# Editing a minibinder against a Microcella ABC transporter ATPase

The target is the ATPase subunit of an ABC-type multidrug transport system from Microcella.

Target sequence: MARMRFDELTFHYGESLALDRLSASFSSDRIAVLGPNGAGKSTLLSILDTSAVASAGSFDFGGMTITRRTRQVLRETLGVVPQSLAMMPSYTCHEVLAYVCWLRSIPAKWAPRRIAESLAAVGLSDFEWTRVRALSGGMRQRLALAQALVNRPKLLLLDEPTVGLDPFQRAEFRGYLEALPETTVLFATHLVDDVAHIAREVLIIDKGSAVWAGAIGSLVGPGQVSGPAIEQRYIELTTSR

Starting binder: MLKILRKIAKAFGDEEREIAESFVELFEAMKERNPKKFEEVAKEMSKRSEEELKALFSLAYRNAGIFFRR

A model of the two together, with the target as the first chain:
Amino acid sequence: MARMRFDELTFHYGESLALDRLSASFSSDRIAVLGPNGAGKSTLLSILDTSAVASAGSFDFGGMTITRRTRQVLRETLGVVPQSLAMMPSYTCHEVLAYVCWLRSIPAKWAPRRIAESLAAVGLSDFEWTRVRALSGGMRQRLALAQALVNRPKLLLLDEPTVGLDPFQRAEFRGYLEALPETTVLFATHLVDDVAHIAREVLIIDKGSAVWAGAIGSLVGPGQVSGPAIEQRYIELTTSR
Amino acid sequence: MLKILRKIAKAFGDEEREIAESFVELFEAMKERNPKKFEEVAKEMSKRSEEELKALFSLAYRNAGIFFRR
């Protein structure tokens, strides 16, 4: 039973083919999309978050094919962390999340609990009333994750979520992401270490096409999962193209 | 169209045209669906600097703008 399935996803920017009949199937709740910048990762995420419509093909989440008629159901269960998210510097963490609750039509009587739960999920409970401008870069990224969690998403999409973080901040962010219960996480990255630490399944994408899709233990061998091992397999798979 | 929409459009510059266009669609959809909420949001946005408007719109795009895309 596939948790997520892409069926011949195709996308054109005018005459430029950004995705070329991309097909893949995943059964796990931690999925990485690995590839270089320009390989189609952001285009894929735009289709999955429904901000773009594929030129051809379709995708399923949780056994539901996403069409014009079903996409609103997905949107209600969707959380998105874009590569760069501007947040009001003068707002406290609470105020950022309260604004998102309002945008998501979460009733005002339930918003305090949603805010508290989302802050706890990213280790920011003690900073609820701290202004965004006073947060470190790593804490701002965790707040960006928290904002995506207020509607209790079934699917969480992240675009290069650790880019710009130092190694310690990256490891902290990974830990919070890994610990999320009952959420399917799909993240786009070019950083093999993030794949090694988070993903159970990986899609390797290059020039808009799927080069590999499957369990990470099948890509490199059980017990052999590491950034270098993944990088070696990536190089092997892409140099014959 | 309200002076507030003009201020909002200026906040997005040419490089952020997609965000600005998505905001116009969101704002017009809000007016049709909930005129009271539209006026509340418009009044609050008129109080904000360009940097603040960009931050508010980025979150609105990610959390509500998708709901109003045609």
């Amino acid at each position: 039973m596939a948790r997520m399935r892409f069926d011949e996803l195709t996308f054109h920017y005018g005459e430029s083919l950004a995705l070329d009949r991309l097909s893949a199937s995943f059964s796990s709740d931690r999925i990485a999309v690995l590839g270089p910048n320009g390989a189609g990762k952001s285009t894929l995420l735009s289709i999955l978050d429904t901000s773009a419509v594929a030129s051809a093909g379709s995708f399923d989440f949780g056994g539901m094919t996403i069409t014009r008629r079903t996409r609103q159901v997905l949107r209600e269960t969707l959380g998105v962390v874009p590569q760069s998210l501007a947040m009001m510097p003068s707002y406290t963490c609470h105020e950022v999340l309260a604004y998102v609750c309002w945008l998501r039509s979460i009733p005002a009587k339930w918003a305090p609990r949603r805010i508290a739960e989302s802050l706890a999920a990213v280790g920011l409970s003690d900073f609820e009333w701290t202004r965004v401008r006073a947060l470190s870069g790593g804490m701002r990224q965790r707040l960006a994750l928290a904002q995506a969690l207020v509607n209790r998403p079934k699917l969480l999409l992240l675009d290069e979520p650790t880019v710009g973080l130092d190694p310690f901040q990256r490891a902290e962010f990974r830990g919070y992401l890994e610990a999320l219960p009952e959420t399917t996480v799909l993240f786009a990255t070019h950083l093999v270490d993030d794949v090694a630490h988070i993903a159970r399944e990986v899609l390797i994408i290059d020039k808009g096409s799927a080069v590999w899709a499957g369990a990470i233990g099948s890509l490199v061998g059980p017990g052999q999962v590491s950034g270098p091992a993944i990088e070696q397999r990536y190089i092997e798979l892409t140099t014959s193209r | 169209m309200l002076k507030i929409l003009r201020k909002i459009a200026k906040a997005f510059g040419d490089e952020e045209r997609e965000i600005a266009e998505s905001f116009v669609e969101l704002f017009e959809a809000m007016k049709e669906r909930n005129p009271k909420k539209f006026e509340e949001v418009a009044k609050e946005m008129s109080k904000r600097s360009e940097e603040e408007l960009k931050a508010l719109f980025s979150l609105a795009y990610r959390n509500a703008g998708i709901f109003f895309r045609r």

All structures and binding effects here are computational predictions, not experimental measurements.

## F38->Y, V41->I and R70->D

What comes of editing the binder's third helix and reversing its last residue's charge? The modelled interface is about as good as before, so the starting binder remains the working design. Position 38 has no steady contact either way, and I41 rests on target W102 as valine does. D70 loses a backbone hydrogen bond to target R71, while binder K37 gains a bond to the backbone of W102.

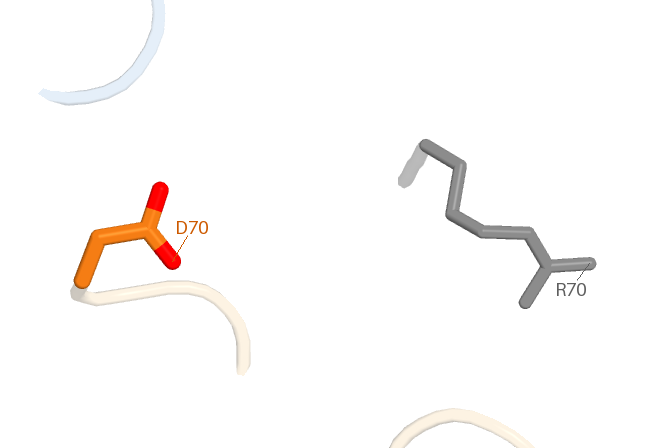
R70->D, with the old binder laid onto the new pose, the old side chain gray and the new orange; target residues, blue elsewhere, are too distant to be drawn. Dashes in these pictures mark polar contacts in a single prediction; the text follows the consensus of the predictions, so the two can differ.

## E52->R, K54->R and R69->V

How does the binder fare with two arginines in helix 4 and a valine in its tail? This candidate underperforms badly in silico, with no reliable pose. In the working design, E52 lies against target M88, while K54 and R69 only graze the target. Reversing the charge at 52 may be costly, but the edits cannot be separated.

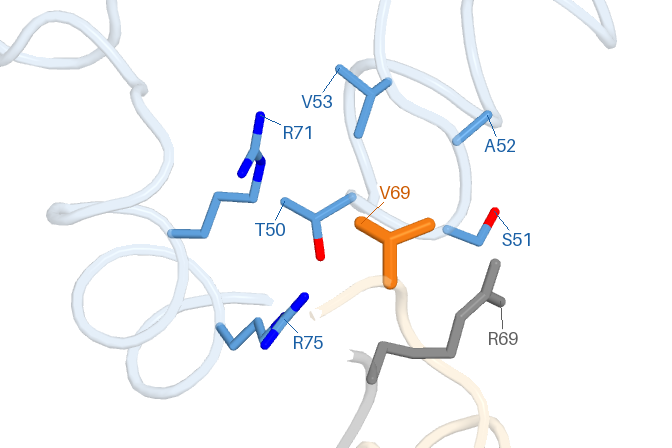
R69->V, with target T50, S51, R71 and R75.

## V41->T, E52->D and L59->F

What if position 41 turns polar, 52 shortens and 59 becomes aromatic? The modelled interface deteriorates sharply, and the binder's placement is uncertain. Binder L59 normally nestles among target L85, Y99, V100 and Q147, where a rigid ring may not fit. Threonine also offers target W102 a less oily partner than valine.

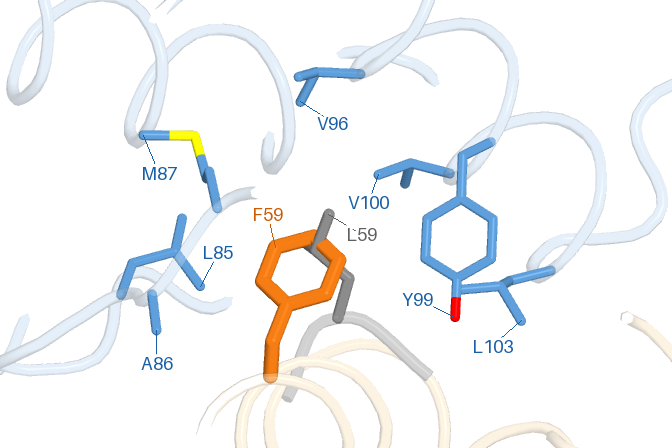
L59->F, with target L85, Y99, V100 and their neighbours.

## K37->D, A64->R and F67->L

Does an acid in helix 3, together with two tail edits, change anything? Predicted binding is essentially unchanged, and the working design stays. D37 barely reaches target W102, and L67 gives up phenylalanine's packing on target Q72, R75, E76 and R104. R64 trades contact with target L103 for a hydrogen bond to S51, and binder I66 shifts onto R104. Gains may offset losses.

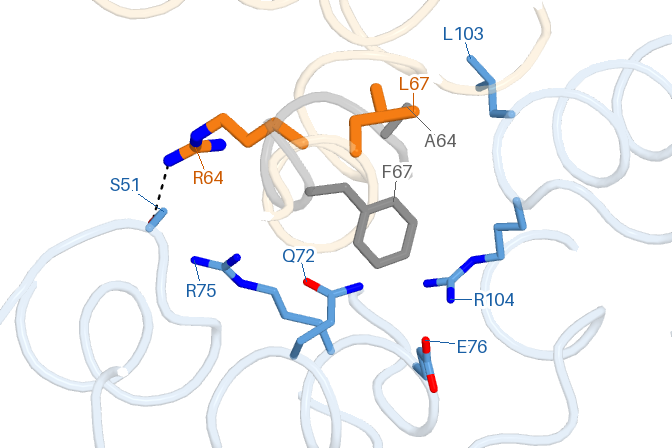
F67->L and A64->R, with target S51, Q72, R75, E76, L103 and R104.

## L59->Y, Y61->T and N63->W

What happens when helix 4 gains two aromatics and loses another? The candidate is far less likely to bind, by the model, which finds no dependable pose. Binder N63 ordinarily sits against target V100 and L103 and hydrogen-bonds to R104 and Q147. Tryptophan cannot copy that compact polar arrangement, and tyrosine may crowd the site of L59. The original Y61 only brushes target S51.

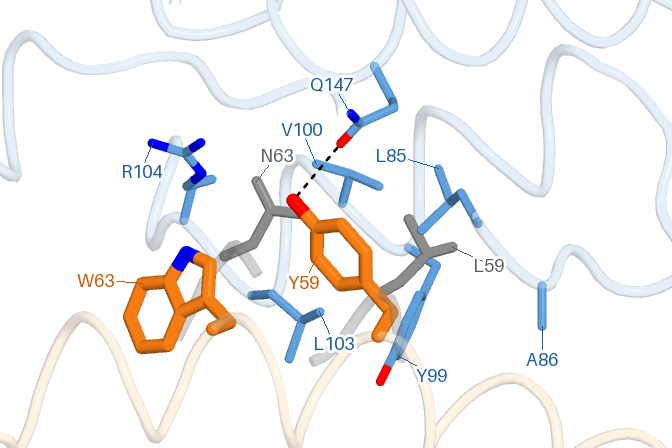
L59->Y and N63->W, with target L85, Y99, V100, R104 and Q147.

## E51->D, N63->K and I66->V

How do two shorter side chains and a lysine at 63 perform? They are predicted to diminish binding greatly, leaving no trustworthy pose. Binder E51 has no steady contact to lose, and I66 leans on target R75. Lysine is a plausible culprit, since it would replace the hydrogen-bonding amide of N63 with a positive charge beside target R104.

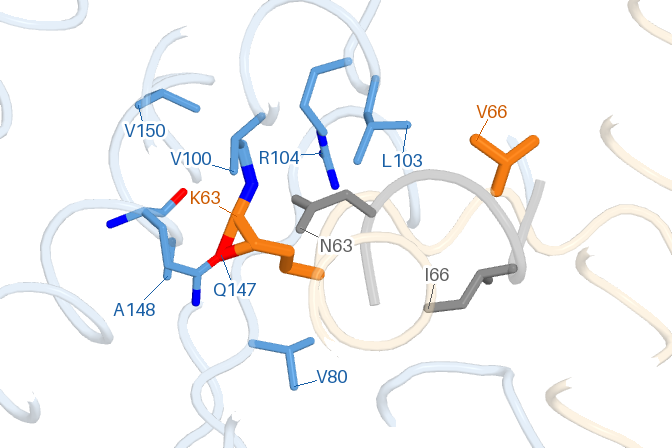
N63->K and I66->V, with target V100, L103, R104 and Q147.

## E44->D, A55->L and I66->Q

What follows from a shorter acid in helix 3, a leucine in helix 4 and a polar tail residue? The candidate outperforms the working design by a wide margin in silico and replaces it, carrying all three edits forward.

D44 packs against and hydrogen-bonds to target Y91, where glutamate made no steady contact. L55 keeps alanine's contact with target A86 and reaches M88 instead of M87, plausibly covering more of this hydrophobic loop. Q66 moves from target R75 to Q72. Elsewhere, binder F27 meets target W102, M45 meets Y99 and R48 bonds to S90, although a few contacts lapse. No single edit can claim the gain.

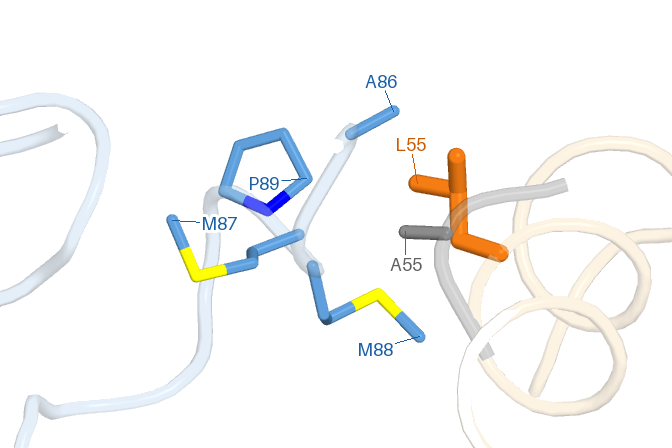
A55->L, with target A86, M87, M88 and P89.

## K37->L, L56->H and L59->F

What if helix 3 gains a leucine and two leucines of helix 4 become rings? The modelled interface deteriorates severely, with no convincing pose. Binder L56 had rested on target M88, Y91 and Y99, a largely nonpolar patch that probably suits histidine poorly. Phenylalanine at 59 again accompanies a steep loss, and the edit at 37 alters a contact with target W102.

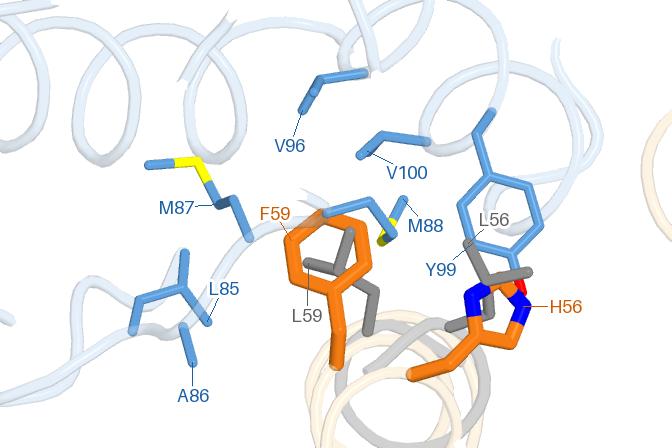
L59->F and L56->H, with target L85, M88, Y99 and V100.

## L26->M, E52->D and R62->Y

How does a methionine in helix 2 combine with an aspartate and a tyrosine in helix 4? These edits are predicted to boost binding, and all three enter the working design.

M26 settles on target L103, which leucine barely reached. D52 keeps target M88 and adds Y91 and a hydrogen bond to S90, so this edit probably does not explain the earlier loss with V41->T and L59->F. Y62 extends from target P82 onto V80, a nonpolar surface suited to a ring, and its backbone bonds to R104. Binder R48 leaves M88, takes over Y91 from D44 and forms a salt bridge with target E95, though it also nears the like-charged R131.

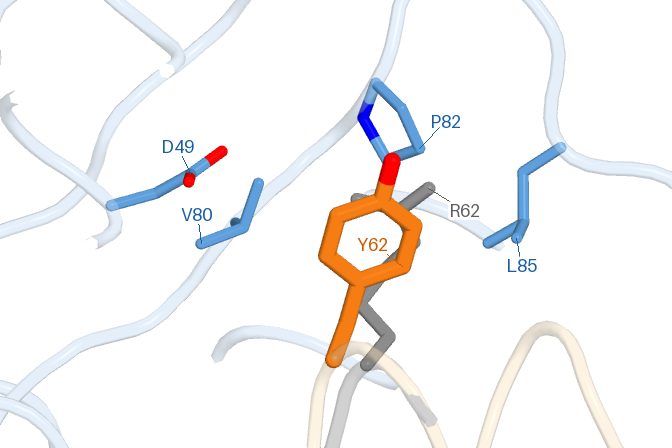
R62->Y, with target D49, V80, P82 and L85.

## F23->I, R48->W and N63->S

What is the effect of editing helix 2, the loop before helix 4 and position 63 together? The candidate falls far short of the working design in silico. W48 still touches target Y91 but loses the bonds to S90 and E95. S63 keeps target V100 and a backbone bond to R104, yet no longer reaches L103 or Q147. I23 loses only a faint contact with target Y99. The missing polar bonds probably matter most.

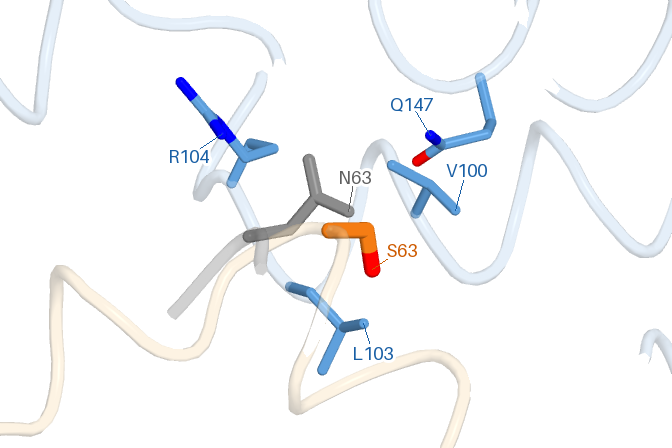
N63->S, with target V100, L103, R104 and Q147.

## E51->I, A60->I and G65->E

What do two isoleucines in helix 4 and a tail glutamate do? By the model, binding becomes much less likely, and no pose is credible. Binder A60 lies against target L103, perhaps with little room for a branched side chain. E51 and G65 only skim target P89 and R75, respectively, though replacing glycine could restrict the tail's turn.

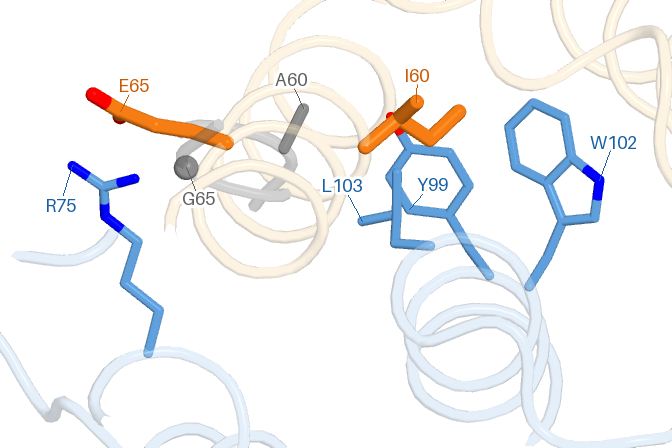
A60->I and G65->E laid onto the earlier design's pose, with target R75, Y99, W102 and L103.

## R48->L, A60->F and R70->E

How does the design respond to losing two arginines and gaining a ring at 60? The modelled interface deteriorates markedly. L48 makes no steady contact, forfeiting target S90, Y91 and E95. F60 touches target L103 as alanine does, with no new partner to show for its bulk. E70 loses backbone bonds to target R71 and R75.

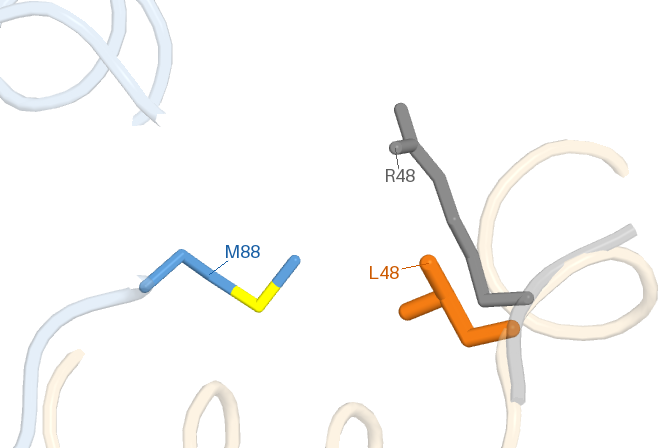
R48->L, with the old binder laid onto the new pose and target M88.

## N63->V, R69->L and R70->D

What if 63 and 69 become hydrophobic and 70 acidic? The candidate underperforms heavily in silico, without a settled pose. Valine's side chain cannot hydrogen-bond to target R104 or Q147. In the working design, R69 now forms a salt bridge with target D49, which leucine cannot supply. R70->D was tolerated in an earlier combination, so the other two edits are likelier causes.

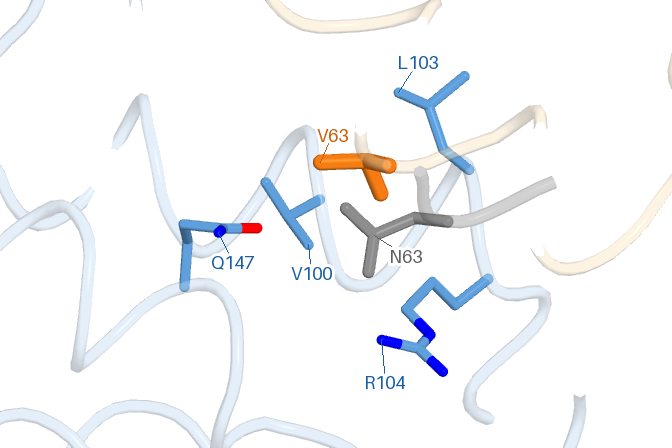
N63->V, with target V100, L103, R104 and Q147.

## K37->W, R48->W and L56->I

Where do two tryptophans and a reshaped side chain at 56 lead? They are predicted to diminish binding substantially. W37 spreads from target W102 onto A98 and A108, but the added packing does not rescue the candidate. W48 hydrogen-bonds to target Y91 while losing S90 and E95. I56 keeps target M88 and Y99 but lets go of Y91, perhaps because it branches closer to the backbone.

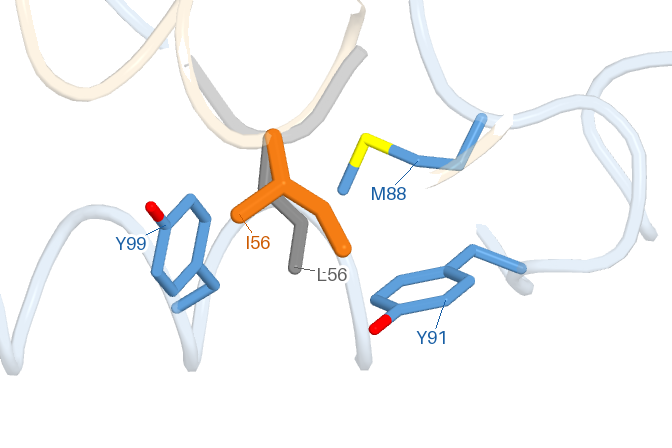
L56->I, with target M88, Y91 and Y99.

## M30->Q, R48->K and L55->I

Do three side chains of roughly similar size change the picture? This candidate is much less likely to bind, by the model. K48 packs on target M88 and Y91 but bonds to neither S90 nor E95, suggesting that positive charge alone is not enough. Q30 gains a bond to the backbone of target W102 but loses L103. I55 touches more of the target's A86–M88 loop, while binder D52 loses S90 and Y91.

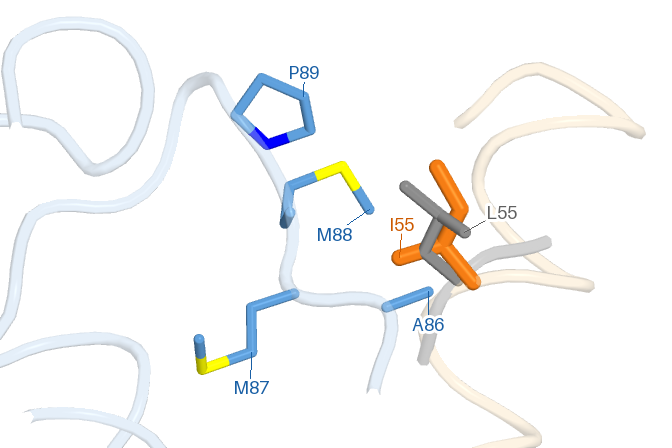
L55->I, with target A86, M87, M88 and P89.

## What this target wants from a binder

The best design carries L26->M, E44->D, E52->D, A55->L, R62->Y and I66->Q. It far outperforms the starting binder in silico, and its interface is predicted with confidence.

Final binder: MLKILRKIAKAFGDEEREIAESFVEMFEAMKERNPKKFEEVAKDMSKRSEEDLKLLFSLAYYNAGQFFRR

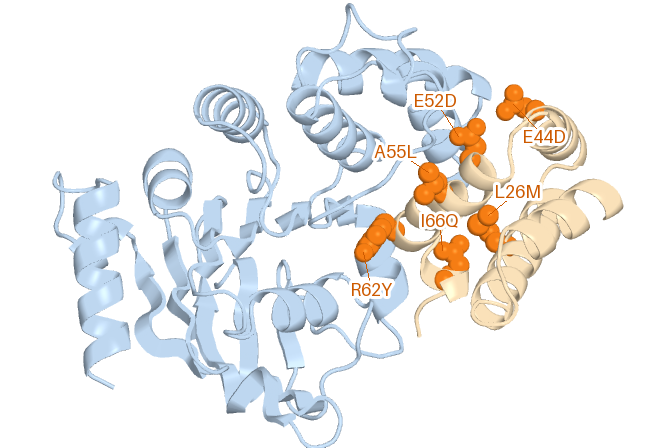
The whole final complex, with the target pale blue, the binder pale orange and side chains that differ from the start as orange spheres.

Because the edits came in groups, each preference below is an inference. The predictions favor a hydrophobic face on helix 4: leucines at 55, 56 and 59 over target L85, M88, Y91, Y99 and V100, a small alanine at 60 against L103, and tyrosine at 62 on V80 and P82. Binder M26, F27, M30 and V41 add nonpolar cover for target W102 and L103.

Around that face, they favor specific polar partners: asparagine at 63 for target R104 and Q147, arginine at 48 for S90 and E95, aspartate at 52 for S90, and probably arginine at 69 for D49.

They argue against rings at 56 or 59, added bulk at 60, and replacing R48 or N63. Every candidate with one of those edits has much weaker predicted binding, even when it gains contacts elsewhere.